The site on this Clostridiaceae transporter poses a mixed chemical problem. Its helices and loops set acidic side chains beside leucines and aromatic rings, so a binder has to cover nonpolar surface without stranding charged groups away from water. The binder here is a nanobody of 120 residues. All structures and binding outcomes below are computed predictions, not experimental measurements.

Target sequence: MKKRFMIEQCRRLGIIHQEESEELKQEDELNSKWLIIHNDGHKELMNDFVKFLKSTDNEEKRVAKKWLKKSIKKSNDIIKKLDAKYNDFVNDEVMNQEDERIYHMNDGAICIAYTLINIIDKSKYISKLK

Starting nanobody: DVQLVESGGGLVQPGGSLRLSCAASGDISYVVQRGWYRQAPGKQRELVATIDKMQTGVYADSVKGRFTISRDNAKNTVYLQMNSLRPEDTAVYYCNAVDMLGSVRRKQYWGQGTLVTVSS

The predicted pose of the binder on its target:
């Protein structure tokens, strides 16, 4: 896997998510802020992943995927703690604003991490075309 | 792709109750939010309620306290329990799913709608 390809994918996705978040700010919808925070979770994970890719000479797919899976586990552990804290409040809006922000940030990080894993898995096909 | 199928609409007297269902099929791995919107004749479509993966519900002020959104993850189904129905709740109700896969812009999926009529 070429790390330059993955860095460019993160850059392109960042532009898409930024434009979407600007559109969401203009929409007068009840949940727009949580969708924006979800996109902030995408951005934060991708920034950290790009830093990781730049810090290593190893371009093996398994190394990049291991980093992403470790990040997924970390975010899942955070969400699991939130779920346990609010377990008795299913379908209740008593979750405080900070915990809800943390949830949406980490859910966004998990979603983009899986997307990046899928892109890595398909990069073998793209490399063969070169 | 996600397909959404609504059911449970109908005619009800004021003060009555209905439960709407929205079954989802297809790849829902990146669906981060499910919800219900409604559109009354001559009105713009408005948000009624949403629910996230943590089952946190958000409600429009006009339905708060009367409507409850819930989900059954085993059936991939979202429900809208509508109590104390009023004539102004008459509308076509649409279920919605928001997919934030991240490889593209967010994608919204919509059901075909189910009519709720509250006759005075």
């Amino acid at each position: 896997m070429k790390k330059r390809f993955m860095i460019e994918q993160c850059r392109r996705l960042g532009i898409i998510h930024q434009e979407e978040s600007e559109e969401l700010k203009q929409e007068d919808e009840l949940n727009s802020k949580w969708l924006i925070i979800h996109n902030d979770g995408h951005k934060e994970l991708m920034n950290d992943f790009v830093k990781f890719l730049k810090s290593t000479d190893n371009e093996e797919k398994r190394v990049a995927k291991k980093w992403l899976k470790k990040s997924i586990k970390k975010s899942n552990d955070i969400i699991k703690k939130l779920d346990a804290k609010y377990n008795d409040f299913v379908n209740d809006e008593v979750m405080n604003q900070e915990d809800e922000r943390i949830y949406h940030m980490n859910d966004g990080a998990i979603c983009i991490a899986y997307t990046l894993i899928n892109i890595i898995d398909k990069s073998k096909y793209i490399s063969k075309l070169k | 792709d996600v397909q959404l199928v609504e059911s449970g609409g109908g005619l009800v007297q004021p003060g009555g109750s209905l439960r709407l269902s929205c079954a989802a099929s297809g790849d829902i791995s990146y669906v981060v939010q499910r919800g219900w919107y409604r559109q009354a004749p001559g009105k713009q479509r408005e948000l009624v309620a949403t629910i996230d993966k943590m089952q946190t519900g958000v409600y429009a002020d006009s339905v708060k306290g009367r409507f409850t959104i819930s989900r059954d993850n085993a059936k991939n189904t979202v429900y809208l329990q509508m109590n104390s129905l009023r004539p102004e709740d008459t509308a076509v109700y649409y279920c919605n799913a928001v997919d934030m896969l991240g490889s593209v812009r967010r994608k919204q999926y919509w059901g075909q709608g189910t009519l709720v009529t509250v006759s005075s």

Numbering runs sequentially along each chain and follows no antibody scheme. Each candidate is built on the best design so far and compared with it.

With the starting design as the baseline, Arg106Tyr lowers predicted affinity. In CDR3, Arg106 lies against target Glu20 and Leu24, makes a backbone hydrogen bond to Glu20 and forms a salt bridge with Glu27. Tyrosine cannot supply that charge, which may explain the loss, though its own placement is uncertain. Arginine stays.

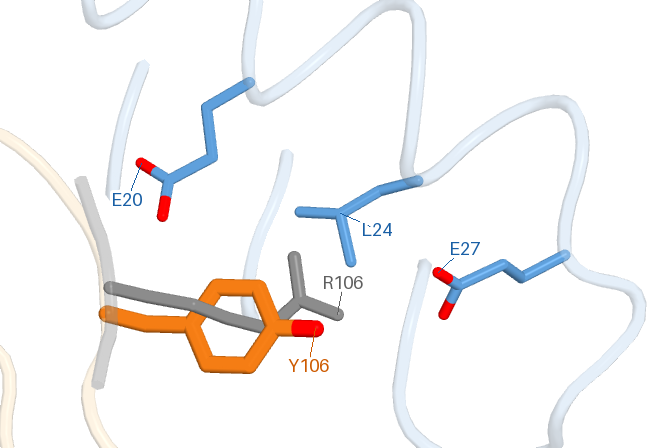
Arg106Tyr beside target Glu20, Leu24 and Glu27, with the old side chain in gray, the new one in orange and target residues in blue. Only one of the repeated predictions is pictured each time, with dashes for its possible hydrogen bonds; the text goes by what most predictions agree on, which may be fewer bonds.

Tyr30Val + Thr50Arg is predicted to destabilize the complex. Tyr30 in CDR1 rests on target Cys111, while Thr50 in CDR2 only grazes target Asn31. Valine shortens the reach of the first, and arginine adds bulk and charge at the second. Neither is reliably placed, so either could be responsible, and both are dropped.

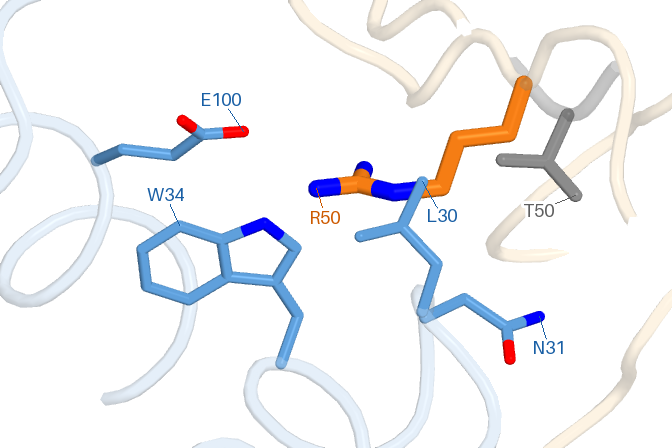
Thr50Arg among target Leu30, Asn31, Trp34 and Glu100.

Against the starting design, Tyr30Leu + Lys53Arg + Gly102Val likely loses on predicted binding. Besides the ring on target Cys111, this alters CDR2's Lys53, which forms a salt bridge with target Asp107, and CDR3's Gly102, whose backbone hydrogen-bonds to target His17. Valine might crowd that close backbone approach, but the model is too uncertain to single out a cause. None is kept.

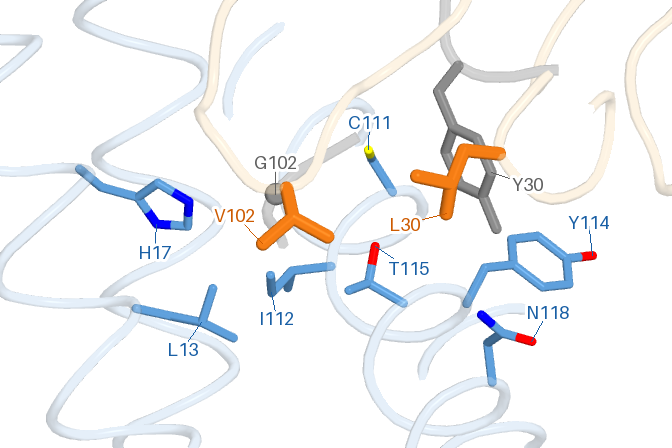
Gly102Val and Tyr30Leu with target residues including His17, Cys111 and Tyr114.

Introduced into the starting binder, Lys53Arg + Met54Lys is a predicted setback and is discarded. Met54 in CDR2 nestles among target Leu82, Asp83, Met95 and Tyr103. Arginine preserves the charge facing target Asp107, whereas lysine brings a new charge to largely nonpolar surroundings. That makes position 54 the chemical suspect, although no dependable structure emerges.

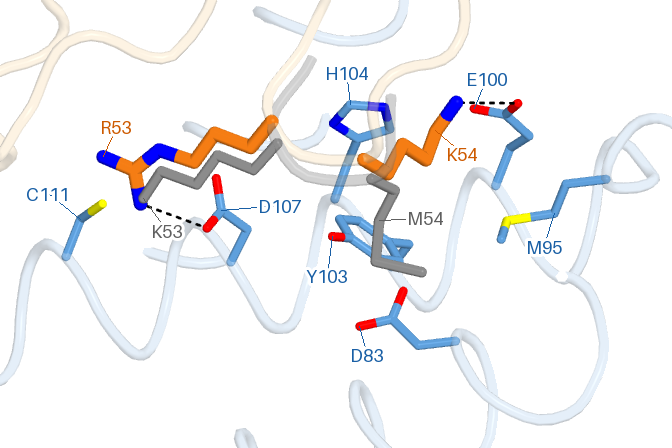
Lys53Arg and Met54Lys near target Asp83, Met95, Tyr103 and Asp107.

Bearing Tyr30Asp + Met54Trp + Arg106Tyr, the binder is expected to bind less strongly. It gives up the ring on target Cys111, the flexible methionine beside target Met95 and the salt bridge to target Glu27 all at once. Where the replacements settle is unclear, and their effects cannot be separated. The starting design stands.

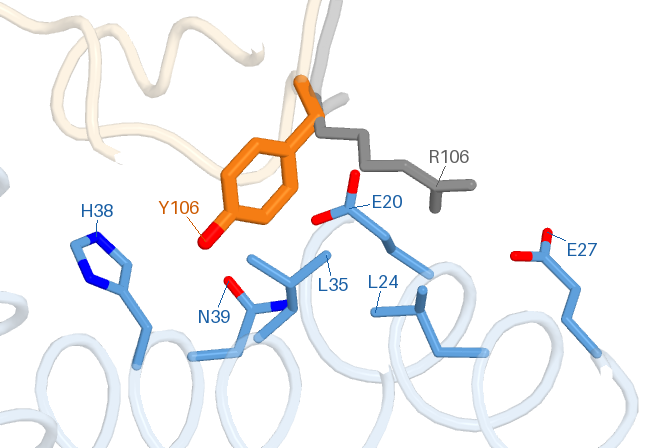
Arg106Tyr, with the variant laid onto the earlier design's pose, near target Glu20, Leu24 and Glu27.

Modelled with the target, the Val58Tyr + Met100Leu variant is seemingly a weaker binder. Val58 in CDR2 touches target Leu30, and Met100 in CDR3 lies across target Leu35 and His38. A large ring or a branched chain may fit these spots less well, but neither new residue has a trustworthy position. Both changes are set aside.

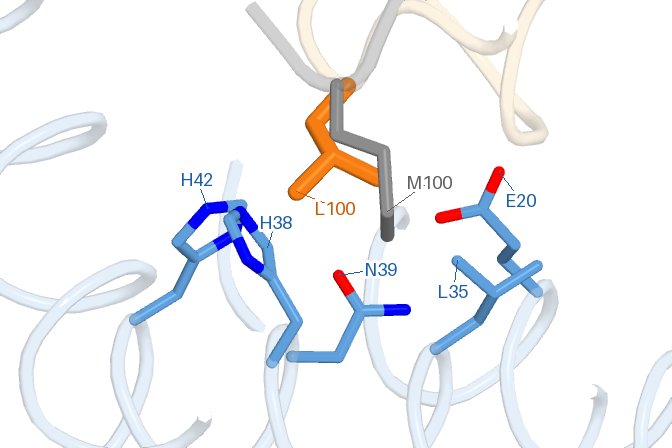
Met100Leu, with the variant superimposed on the earlier design's pose, near target Leu35, His38 and Asn39.

Relative to the starting design, Met54Lys alone lowers computed affinity. The lysine's contacts are unresolved, but a reasonable inference is that the pocket formed by target Leu82, Met95 and Tyr103 does not repay the cost of stripping water from a charge, even with Asp83 nearby. Methionine is retained.

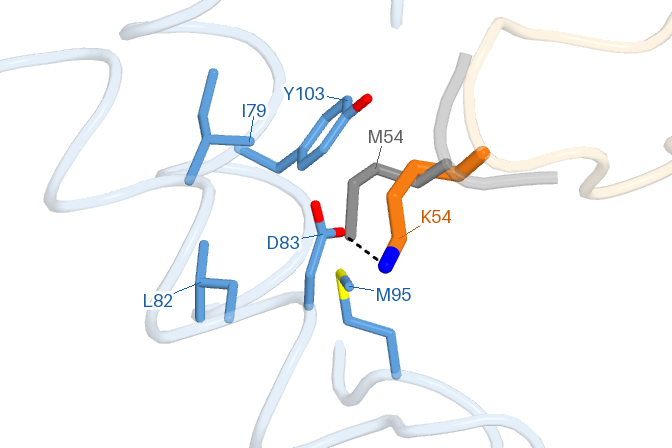
Met54Lys among target Ile79, Leu82, Asp83, Met95 and Tyr103.

Ser103Asp + Arg106Tyr stabilizes the modelled complex. In CDR3, Ser103 only brushes target Leu13 and Thr115, whereas Asp103 sits against Thr115. Tyr106 loses the salt bridge to target Glu27 but keeps the backbone bond to Glu20 and the packing with Glu20 and Leu24, and its ring also reaches Leu30. Elsewhere, binder Tyr37 gains a hydrogen bond to the backbone of target Glu29, while binder Leu47 and Val58 leave target Leu30 and binder Met54 leaves target Asp83. Since Arg106Tyr alone fares worse on the same background, Ser103Asp makes the difference, though whether it needs the tyrosine is untested. Both are carried forward.

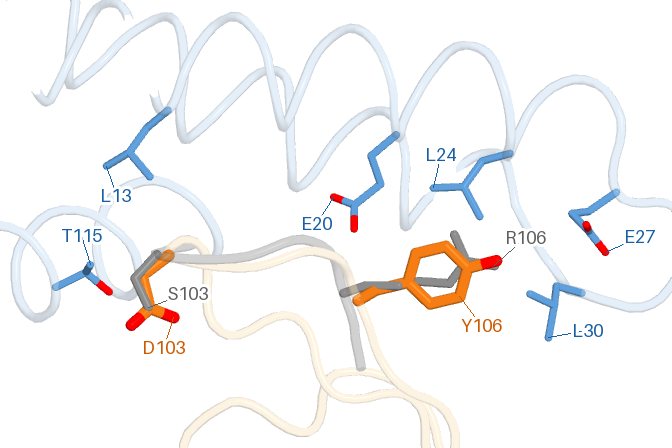
Ser103Asp and Arg106Tyr with target Leu13, Glu20, Leu24, Glu27, Leu30 and Thr115.

Against this new best design, Thr56Arg + Val58Leu + Val104Ala likely wins on predicted binding, and by a wide margin. In CDR2, Thr56 hardly reaches target Met95 and Glu100, but Arg56 lays its long chain on Met95. Val58, by now just skimming target Asn31, becomes a leucine that meets target Leu30 and Trp34. Position 104 in CDR3 makes only glancing contact before and after.

Binder Gln33 also regains a hydrogen bond to target Asn31 and leans on Trp34 and Leu35, and binder Asp52 no longer sits close to the like charge of target Glu100. Binder Tyr37 loses its bond to target Glu29, and binder Asp103 its packing with target Thr115. Better nonpolar coverage and less repulsion plausibly account for the gain, but no single change can claim it. All three are kept.

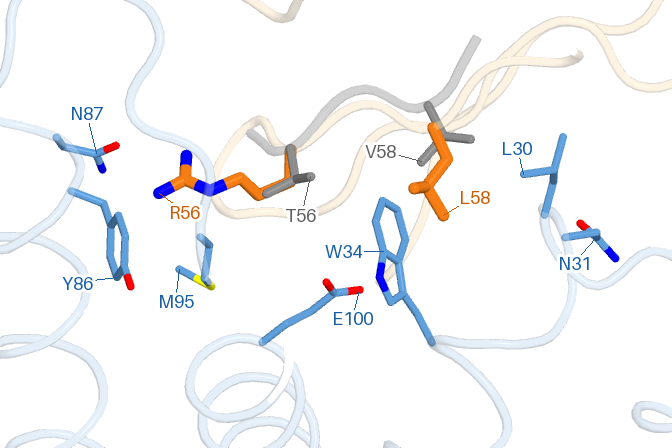
Thr56Arg and Val58Leu near target Leu30, Trp34, Tyr86, Met95 and Glu100.

Introduced into that binder, Ile51Asp + Arg105Lys is a large predicted setback. Ile51 in CDR2 scarcely meets target Trp34, so a charge there may instead disturb the nanobody's own packing. Arg105 in CDR3 lies on target Glu20 and pairs with Glu23, and lysine keeps its charge but not its broad guanidinium group. With no reliable geometry for the variant, both explanations are conjecture. Neither change is adopted.

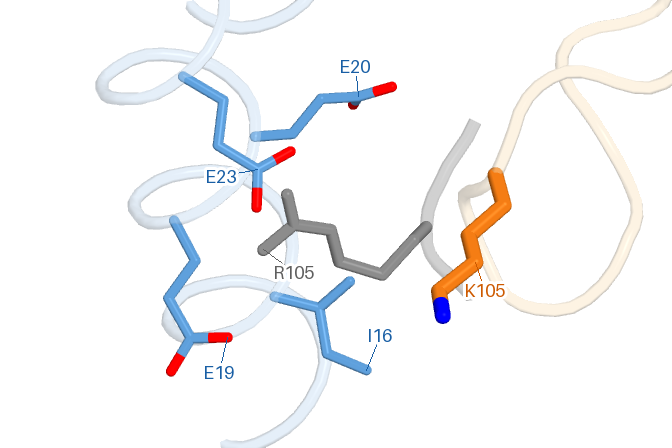
Arg105Lys beside target Ile16, Glu19, Glu20 and Glu23.

Bearing Ile51Met + Lys53Trp + Val98Trp, the binder is predicted to bind far less strongly. Tryptophan at 53 cannot form the salt bridge with target Asp107, and at 98 in CDR3 it may be too large for the spot where valine meets target Leu35. The model cannot place any of the new side chains with confidence, and the candidate is dropped.

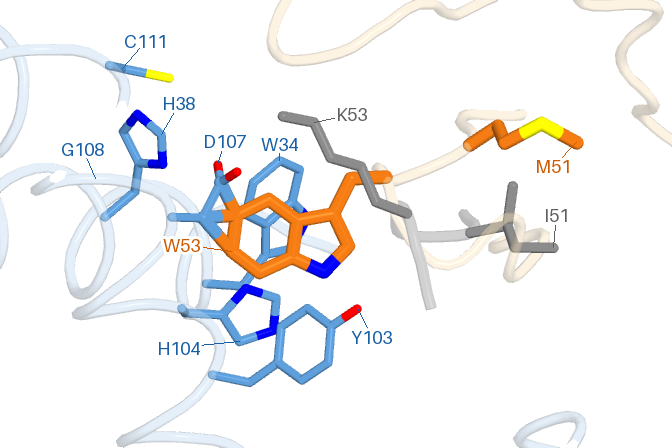
Lys53Trp and Ile51Met with target residues including Trp34, His104 and Asp107.

Compared with the best design so far, Val98Ile keeps predicted affinity about at baseline. Isoleucine contacts target Leu35 just as valine does, and its extra carbon finds no new partner. The position appears to tolerate a small increase in size without rewarding it, so valine stays.

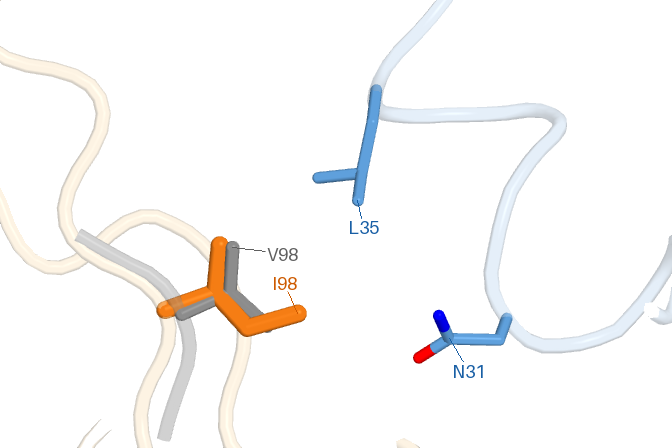
Val98Ile next to target Asn31 and Leu35.

Leu101Phe + Arg105His destabilizes the computed complex. In CDR3, position 101 keeps its backbone hydrogen bond to target Thr115, and the ring adds no packing. His105 still lies on target Glu20, but the salt bridge to Glu23 becomes a hydrogen bond. Losing charge beside these glutamates is a plausible cause, although phenylalanine may contribute. Renewed contact between binder Asp103 and target Thr115 does not compensate, and the pair is not kept.

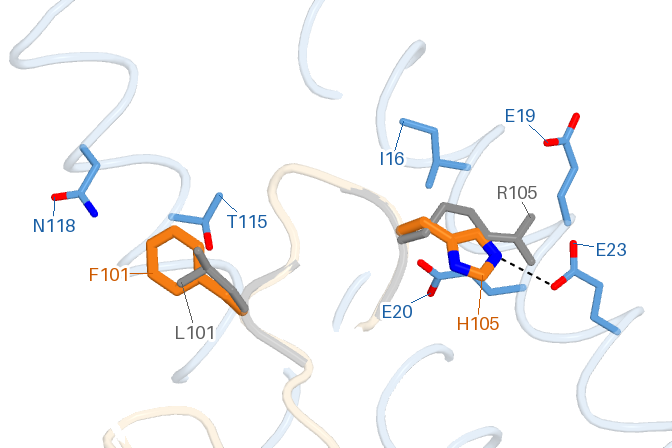
Arg105His and Leu101Phe with target Glu19, Glu20, Glu23 and Thr115.

Against the best design so far, Gln33Ala likely wins on modelled binding. Gln33 in CDR1 looks useful, hydrogen-bonding to the side chain and backbone of target Asn31 and resting on Trp34 and Leu35, whereas alanine makes only faint contact. However, binder Thr50 now hydrogen-bonds to target Asn31 and fits against Asn31 and Trp34, while binder Tyr37 and Leu47 lose their contacts with Asn31. The smaller residue seems to let its neighbours settle more favorably against the target. Ala33 is carried forward.

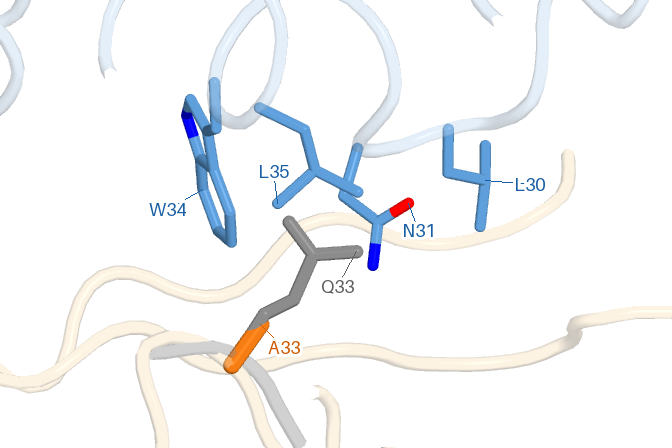
Gln33Ala facing target Leu30, Asn31, Trp34 and Leu35.

Introduced into the Ala33 design, Val32Ile + Arg34Met + Met100Leu is a severe setback for predicted binding. The nanobody docks differently. Position 32 in CDR1 moves from target His38 to Trp34, and position 100 trades its packing with target Leu35 and His38, and its backbone bond to His38, for contact with Cys111. Binder position 34 has no lasting target contact in either form, so any effect there is probably indirect. Met100Leu also appears in an earlier losing candidate, but never alone. All three changes are rejected.

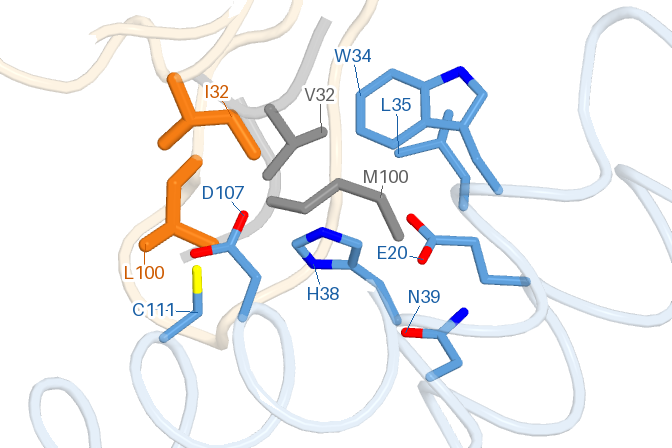
Met100Leu and Val32Ile with target residues including Trp34, Leu35, His38 and Cys111.

The best design overall is Gln33Ala + Thr56Arg + Val58Leu + Ser103Asp + Val104Ala + Arg106Tyr. It is predicted to bind far better than the start, and its interface is modelled with confidence.

Final nanobody: DVQLVESGGGLVQPGGSLRLSCAASGDISYVVARGWYRQAPGKQRELVATIDKMQRGLYADSVKGRFTISRDNAKNTVYLQMNSLRPEDTAVYYCNAVDMLGDARYKQYWGQGTLVTVSS

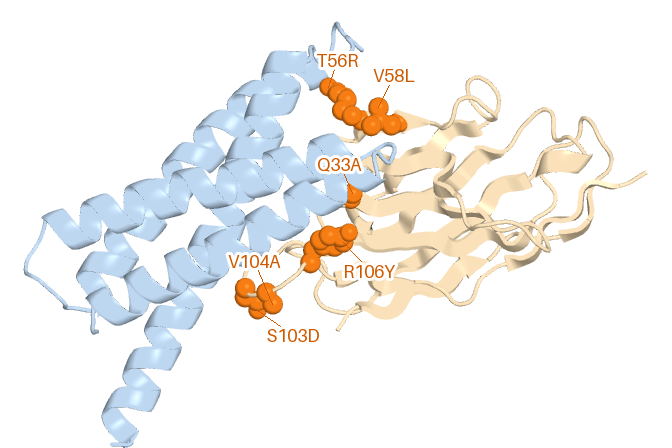
The whole final complex, with the target in pale blue, the binder in pale orange and the side chains that differ from the start as orange spheres.

The predictions favor a binder that meets the target's acids with positive charge and covers the nonpolar patches between them. Binder Lys53 pairs with target Asp107, and binder Arg105 with target Glu19 and Glu23. For packing, the models favor uncharged, flexible Met54 in the pocket around target Leu82 and Tyr103, long Arg56 on target Tyr86 and Met95, Leu58 on target Leu30 and Trp34, and valine or isoleucine at 98 on target Leu35. A small residue at 33 appears to let binder Thr50 engage target Asn31, and Tyr106 is favored only in the company of Asp103.

Other features are worth keeping on weaker evidence, since they are altered only in combination: binder Tyr30 on target Cys111 and Tyr114, binder Val32 and Met100 on target His38, and the backbone bonds from binder Leu101 and Gly102 to target Thr115 and His17. The predictions argue directly against lysine at 54 and, more tentatively, against aspartate at 51, tryptophan at 53 or 98, leucine at 100 and replacing the arginine at 105.